# Nanobody substitutions against a putative restriction endonuclease domain-containing protein

The target was a putative restriction endonuclease domain-containing protein from a candidate division KSB1 bacterium.

Target sequence: MAPDLAIEILSPSASFDKVMEKVEEYLPAGVKIVWLIISSTREVLACKPEGKHSVRDVLTAPELLPGFALPVQDIFAGVEAAPVSQ

Starting nanobody, numbered sequentially: EVQLVESGGGLVQPGGSLRLSCAASDYTDSILYMGWYRQAPGKGREFVAAIYRSGRARYADSVKGRFTISRDNSKNTVYLQMNSLRAEDTAVYYCAALRLSKFLRVYWGQGTQVTVSS

Co-folded model of the target and the binder:
């Protein structure tokens, strides 16, 4: 059973072409959306069977979660390791 | 796999309060988002409130000022404090979590009934 949404991370050392090959494998396999997280520009490329769209402000996924809204900056804030509190 | 267990629902009079809890079975720093959705009979599932890993909270306009979402990271538990309840708040309340991994998965709880009636 294919996941509803897949996430791929494009690090500065990763090959864009190789990551896009994965994305193009997911969609025919039944994945509804691929979010490609682009660390260098801090944006997300939302990839669907009908096309790809860059998202800089707020991610939505009405196909999965009506009313869901995830600010893109919160994705990147969550990847930073928090040191000792306070 | 993350399992979500809701508790705290019940029957309450208008103007009353309830506190919902959602405990995640497996703690992990990979949970980006935990939140509450509700579904009234004959309607679709509607966003209520969410708390992000950063600690930021968001609320639907219909519940702002009445509901407060909070998180206890040491217990992997999210709470929804519902005050000044109204009849239109009657619904099954579902906890949801989004886990960041190689695949994004939406995990849902089984739901807890909240009924606001005179």
């Amino acid at each position: 059973m294919a996941p509803d949404l897949a996430i791929e991370i494009l690090s500065p050392s990763a090959s864009f072409d190789k990551v896009m090959e994965k994305v193009e494998e997911y969609l025919p396999a039944g994945v509804k959306i691929v979010w490609l997280i682009i660390s260098s520009t801090r944006e997300v490329l939302a990839c669907k069977p009908e096309g790809k769209h860059s998202v800089r402000d707020v991610l939505t996924a009405p196909e999965l979660l009506p009313g869901f809204a995830l600010p893109v900056q919160d994705i990147f804030a969550g990847v930073e390791a928090a040191p000792v509190s306070q | 796999e993350v399992q979500l267990v809701e508790s705290g629902g019940g029957l309450v009079q208008p103007g009353g309060s309830l506190r919902l809890s959602c405990a995640a079975s497996d703690y992990t720093d990979s949970i980006l988002y935990m939140g509450w959705y509700r579904q009234a009979p004959g309607k679709g599932r509607e966003f209520v409130a969410a708390i992000y890993r950063s600690g930021r909270a968001r609320y639907a306009d219909s519940v702002k000022g009445r509901f407060t979402i909070s998180r206890d990271n040491s217990k992997n538990t999210v709470y929804l404090q519902m005050n000044s309840l109204r009849a239109e708040d009657t619904a099954v309340y579902y906890c949801a979590a989004l886990r960041l991994s190689k695949f994004l998965r939406v995990y849902w709880g089984q739901g807890t009934q909240v009924t606001v009636s005179s």

None of these binders was made or assayed, so every structure and binding effect described here is a prediction.

## Y52R and L98D

This variant was expected to reduce affinity relative to the starting design. In CDR2, Y52 had hydrogen-bonded to the backbone of target A69 and rested against target L70, P71 and D74. In CDR3, L98 had covered target L65 and F68. The variant could not be placed reliably, so its contacts are unknown. Putting charges on a largely hydrophobic surface was probably costly, though either substitution could have been responsible.

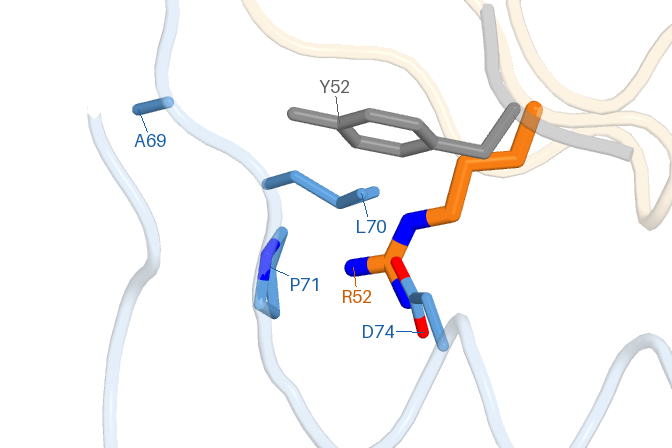
Y52R, overlaid on the earlier pose near target A69, L70, P71 and D74, with the old side chain gray, the new one orange and target residues blue. Only one of the repeated predictions is pictured each time, with dashes for its possible hydrogen bonds; only those that persist from model to model count as bonds in the text.

## Y33V and R56N

Affinity was expected to stay about the same, and the starting design remained the running best. Valine at CDR1 position 33 still met target F68, as tyrosine had. In CDR2, R56N traded a salt bridge with target D74 for a glancing contact, while framework Y37 gained a hydrogen bond to the backbone of target P66. The salt bridge may have mattered little, or the new bond may have offset its loss.

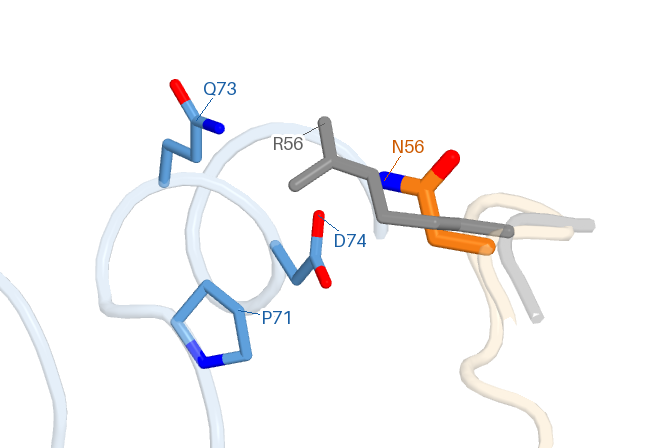
R56N beside target P71, Q73 and D74.

## R105S and V106I

These CDR3 substitutions were expected to enhance affinity, and the variant became the running best. R105 had made no stable contact, whereas the smaller serine settled against L5 and I7 on a target strand. V106 had reached only target L65, but isoleucine also reached L5 and L64, plausibly filling that hydrophobic patch better.

Elsewhere, binder Y37 engaged target P66 and binder L98 picked up target W35, while Y52, F103 and L104 each lost some packing.

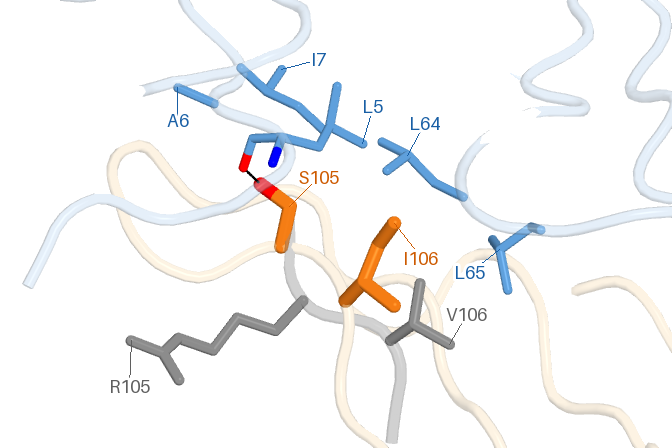
V106I and R105S with target L5, A6, I7, L64 and L65.

## F103G and L104G

Replacing both CDR3 residues with glycine was expected to enhance affinity greatly, and this pair was carried forward too. In the running best, F103 had only grazed target P3, L5 and Y26, and L104 had only grazed P3. Now the pose shifted, G103 formed a backbone-to-backbone hydrogen bond with target I7, and G104 lay lightly along target L5, A6 and I7.

Binder L100 moved from target I7 to W35 and I75, K102 reached target I9, and S105 gave up its packing. Glycine takes little room and allows unusual backbone angles, so the pair probably let the loop fit the strand more closely.

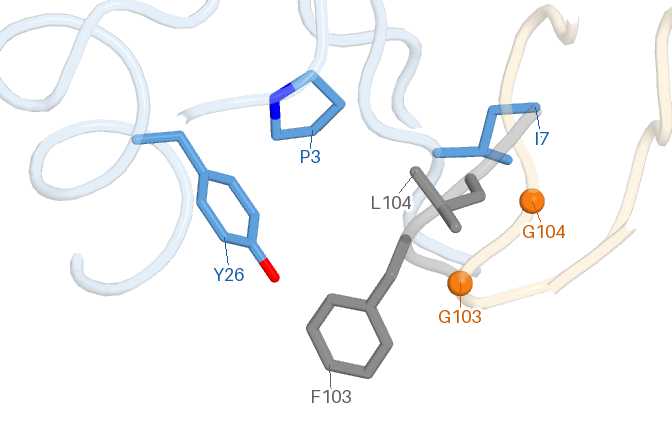
F103G and L104G near target P3, I7 and Y26.

## Y33H and S101W

A large reduction in affinity was expected here. Y33 now spanned target L65 and F68, but the smaller, more polar histidine kept only F68. In CDR3, S101 had brushed target I7 and I9, and tryptophan merely brushed I9 despite its bulk. The pose moved, separating binder L100 from target W35 and breaking the Y37 hydrogen bond to target P66. A restored salt bridge between binder R56 and target D74 apparently did not compensate.

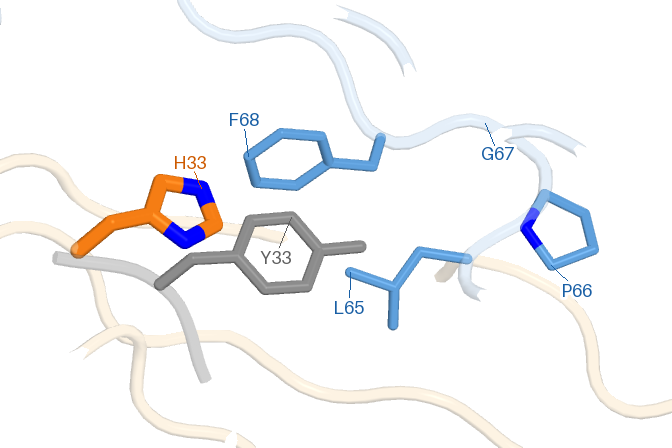
Y33H against target L65, P66, G67 and F68.

## L98F and S101D

This pair was also expected to reduce affinity sharply. L98 had sat on target W35 and F68, and phenylalanine added I7 and L70. D101 put a charge beside target I7, hardly touching it. In the shifted pose, binder Y33 lost target L65 and Y37 lost target P66. The larger ring may have displaced its neighbors, or the aspartate may have suited its nonpolar surroundings poorly.

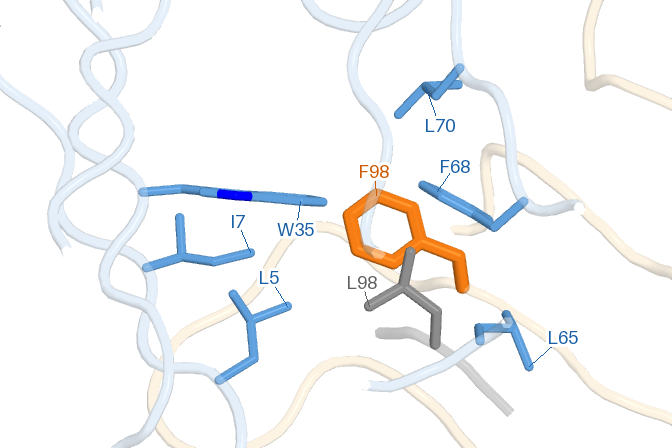
L98F among target L5, I7, W35, L65, F68 and L70.

## S101G and S105A

Small as they were, these substitutions were expected to reduce affinity greatly. S105 had been hydrogen-bonding to the backbone of target L5, while alanine, which has no hydroxyl, lay against target P3 instead. G101 kept only a faint contact with target I9. The binder shifted, and its Y33, L100 and K102 came off target L65, W35 and I9, respectively. The missing bond and a third glycine could both have loosened CDR3.

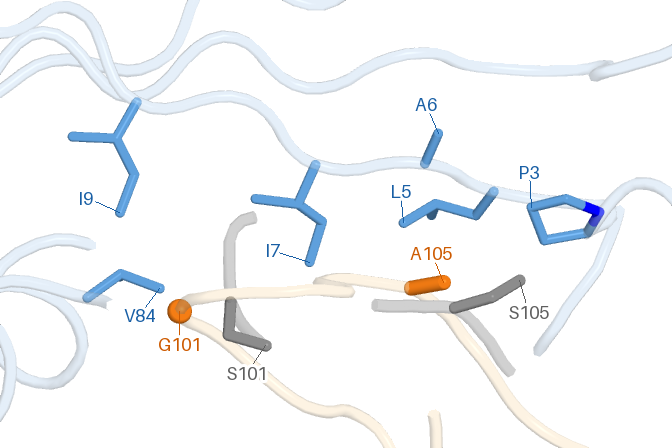
S105A and S101G with target P3, L5, A6, I7 and I9.

## R56S and S101W

The expected effect was reduced affinity. Neither arginine nor serine at position 56 held a lasting contact, which made the tryptophan the likelier cause. W101 did lie against target I9 and V79 this time, but the pose changed, with binder L100 losing target W35 and K102 losing I9. The new packing seemed to come at the expense of the loop's existing fit.

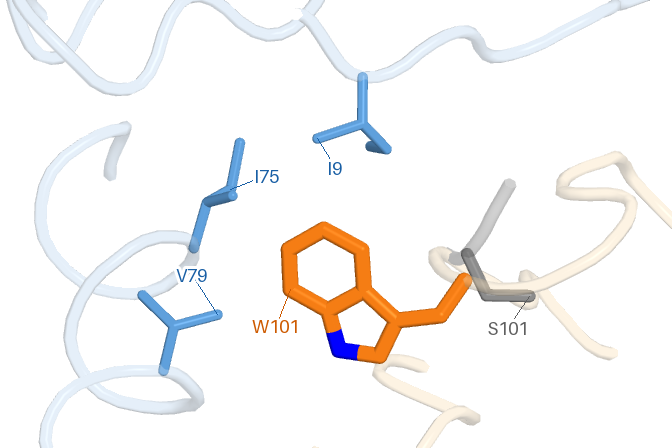
S101W near target I9, I75 and V79.

## R58D and S101A

Together these were expected to enhance affinity, making this variant the running best. In CDR2, R58 had hydrogen-bonded to the backbone of target G67, which aspartate scarcely touched, while binder R56 gained a bond to the backbone of target A69. A101 brushed target I7 and I9 just as serine had. A small nonpolar side chain may suit those isoleucines, but the contacts did not clearly explain the gain.

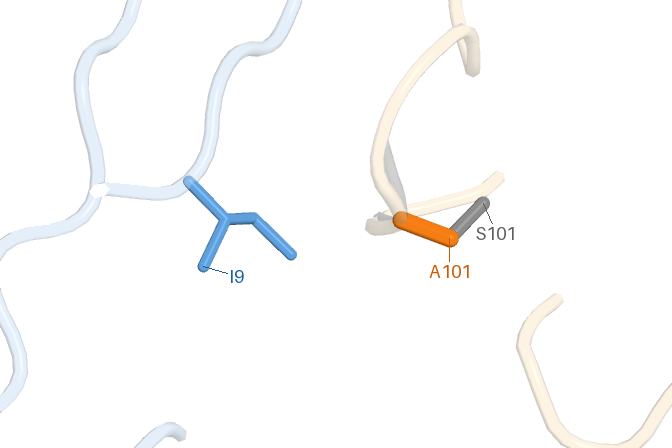
S101A beside target I9.

## Y52I and G104D

Affinity was expected to fall steeply with this variant. Y52 had lain across target F68, A69 and L70 while bonding to the A69 backbone. Isoleucine lost that bond and met only L70 and P71. D104 left the target strand and just grazed P3. As the pose shifted, binder Y33 lost target L65 and L100 lost target W35. Removing the tyrosine and crowding the glycine position were both plausible causes.

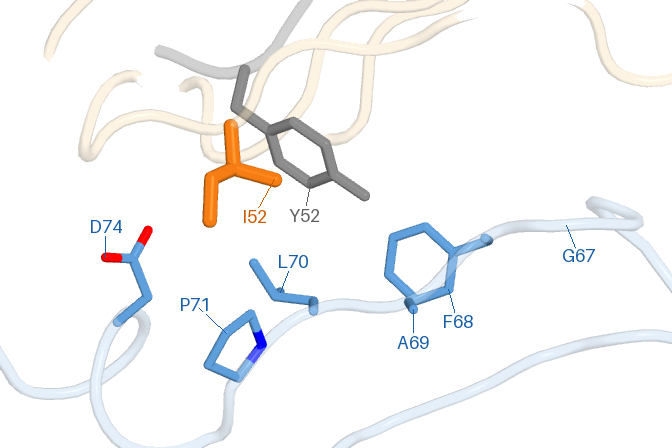
Y52I along target G67, F68, A69, L70, P71 and D74.

## Y33F and K102W

This variant was expected to reduce affinity. F33 preserved the tyrosine's contacts with target L65 and F68, which pointed toward position 102, though without isolating it. K102 had packed against target I9 while sitting near the like charge of target K22. Tryptophan removed that repulsion but only skimmed target I7, E8 and I9. The flexible lysine chain may simply have fitted better than a rigid ring.

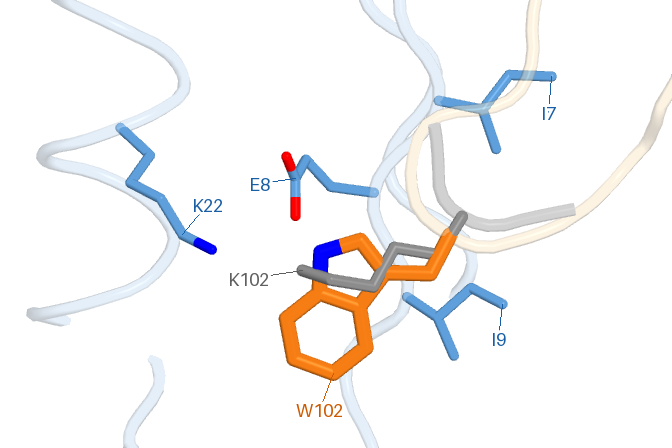
K102W near target I7, E8, I9 and K22.

## L100P and S105Q

A major loss of affinity was expected from these CDR3 substitutions. L100 had bridged target W35 and I75, whereas proline made only slight contact with target I7. The longer Q105 rested on target P3 and lacked the serine's hydrogen bond to the L5 backbone. The loop thus lost both a hydrophobic and a polar anchor, and proline may also have constrained its shape.

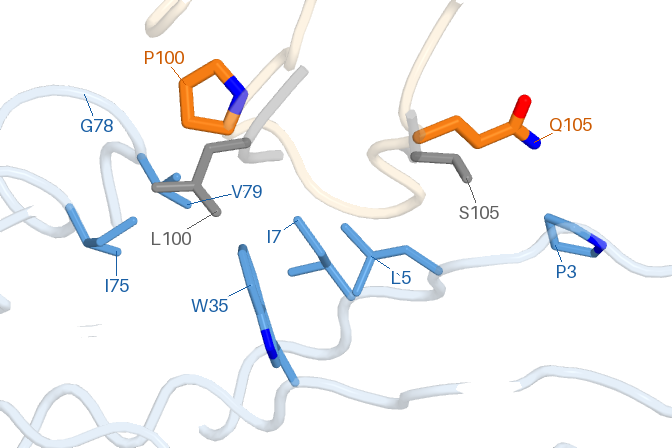
L100P and S105Q with target P3, L5, I7, W35 and I75.

## Y33G and I106V

Trimming these side chains was expected to reduce affinity severely. G33 lost target L65 and barely reached F68, while V106 kept target L5 and L65 but lost L64. The binder shifted, giving up the L100 contact with target W35 and the S105 bond to target L5. Valine had seemed tolerable at position 33 in the starting design, so glycine may have left too little to cover F68, although the reversal at 106 could also have contributed.

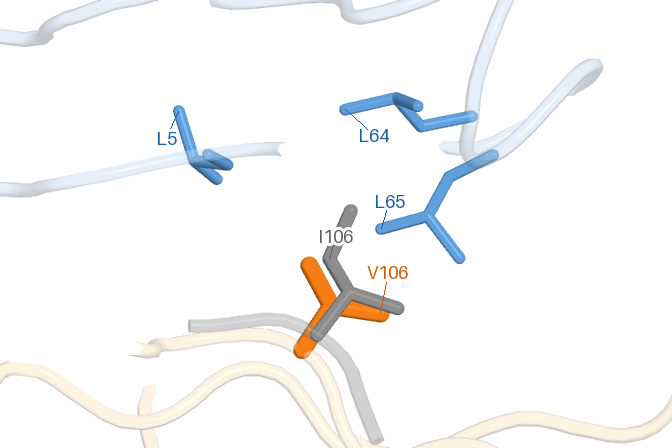
I106V against target L5, L64 and L65.

## R56A and G104S

Here too, the expected reduction in affinity was large. A56 made no stable contact, losing the arginine's bond to the backbone of target A69. S104 grazed target P3 and L5 but no longer reached A6 or I7. Binder L100 exchanged target W35 for I37, K102 lost target I9, and S105 lost its hydrogen bond. These losses across CDR3 suggested that even a small side chain at 104 disturbed the loop.

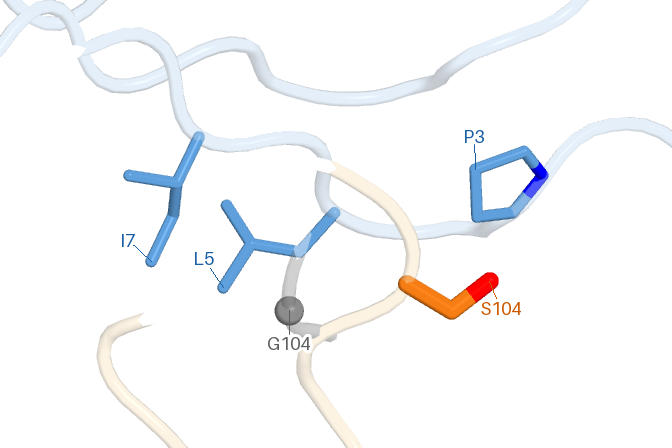
G104S near target P3, L5 and I7.

## Y52N and L100I

This combination was expected to reduce affinity substantially. N52 hydrogen-bonded to target D74 but abandoned the tyrosine's hold on F68, A69 and L70. I100 kept target W35 and swapped I75 for I37. In the altered pose, binder Y33, R56 and I106 lost their respective contacts with target L65, A69 and L64. One new polar bond was probably a poor replacement for an aromatic ring, and isoleucine's different branching may have added to the cost.

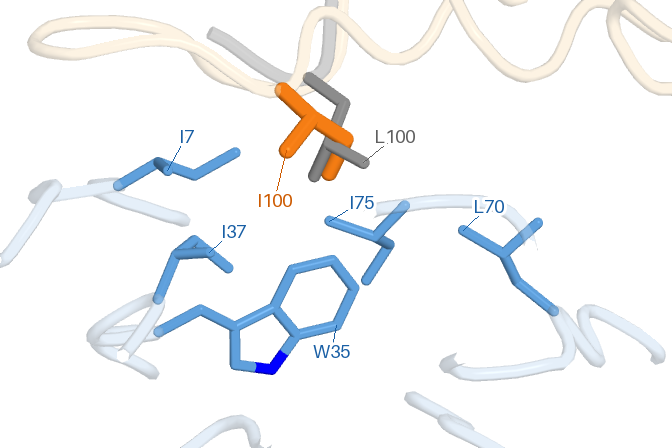
L100I among target I7, W35, I37, L70 and I75.

## Y52K and L98V

Reduced affinity was expected for this pair. K52 retained the bond to the target A69 backbone and the contact with L70, but lost F68. The shorter V98 kept target F68 and fell short of W35. The pose moved as well, costing binder Y33 its contact with target L65 and R56 its bond to target A69. Preserving a hydrogen bond at 52 apparently could not make up for thinner hydrophobic coverage.

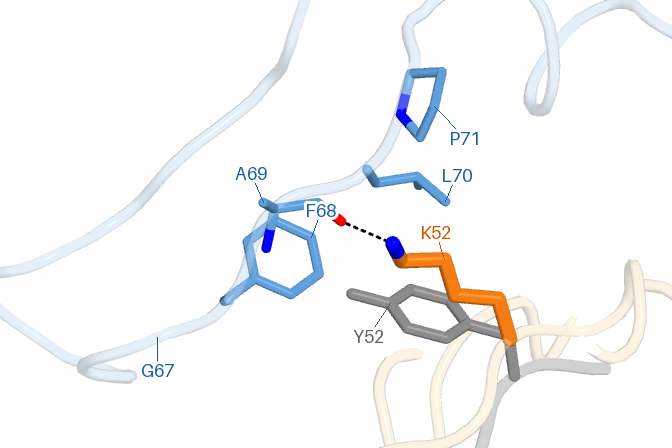
Y52K along target G67, F68, A69, L70 and P71.

## The best design

The best design carried R58D, S101A, F103G, L104G, R105S and V106I. It had a confidently modelled interface and was expected to enhance affinity greatly over the starting nanobody.

Final sequence: EVQLVESGGGLVQPGGSLRLSCAASDYTDSILYMGWYRQAPGKGREFVAAIYRSGRADYADSVKGRFTISRDNSKNTVYLQMNSLRAEDTAVYYCAALRLAKGGSIYWGQGTQVTVSS

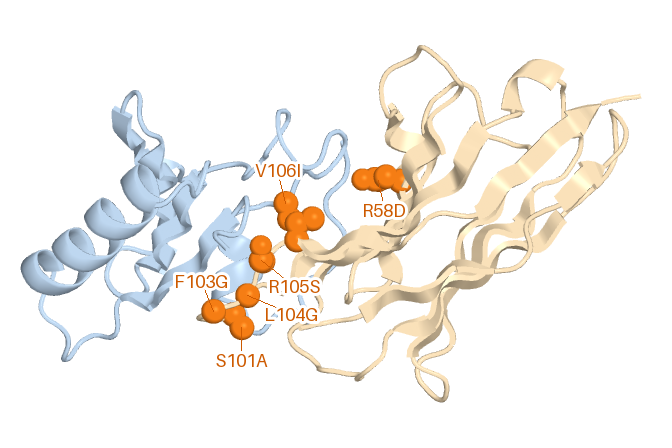
The final complex, with the target pale blue, the binder pale orange and side chains that differ from the start as orange spheres.

## What this target wants from a binder

The predictions favored broad hydrophobic coverage of the target's L64–L70 loop. Binder Y33 covered L65 and F68, framework Y37, F47 and W108 met the L65–G67 stretch, and Y52 combined aromatic packing with a bond to the A69 backbone, which R56 also bonded. In CDR3, they favored medium-sized aliphatic residues: L98 on target W35 and F68, L100 on W35 and I75, and I106 on L5, L64 and L65.

Along the target's L5–I9 strand, they favored a slim loop that bonded to the backbone, with alanine at 101, lysine at 102, glycines at 103 and 104, and serine at 105. A salt bridge to target D74 appeared dispensable.

The predictions disfavored bulk at 101 or 102, a side chain at 104, replacing Y52, L98, L100 or S105, and histidine or glycine at 33. Since every variant changed two positions, these preferences remain inferences from paired substitutions.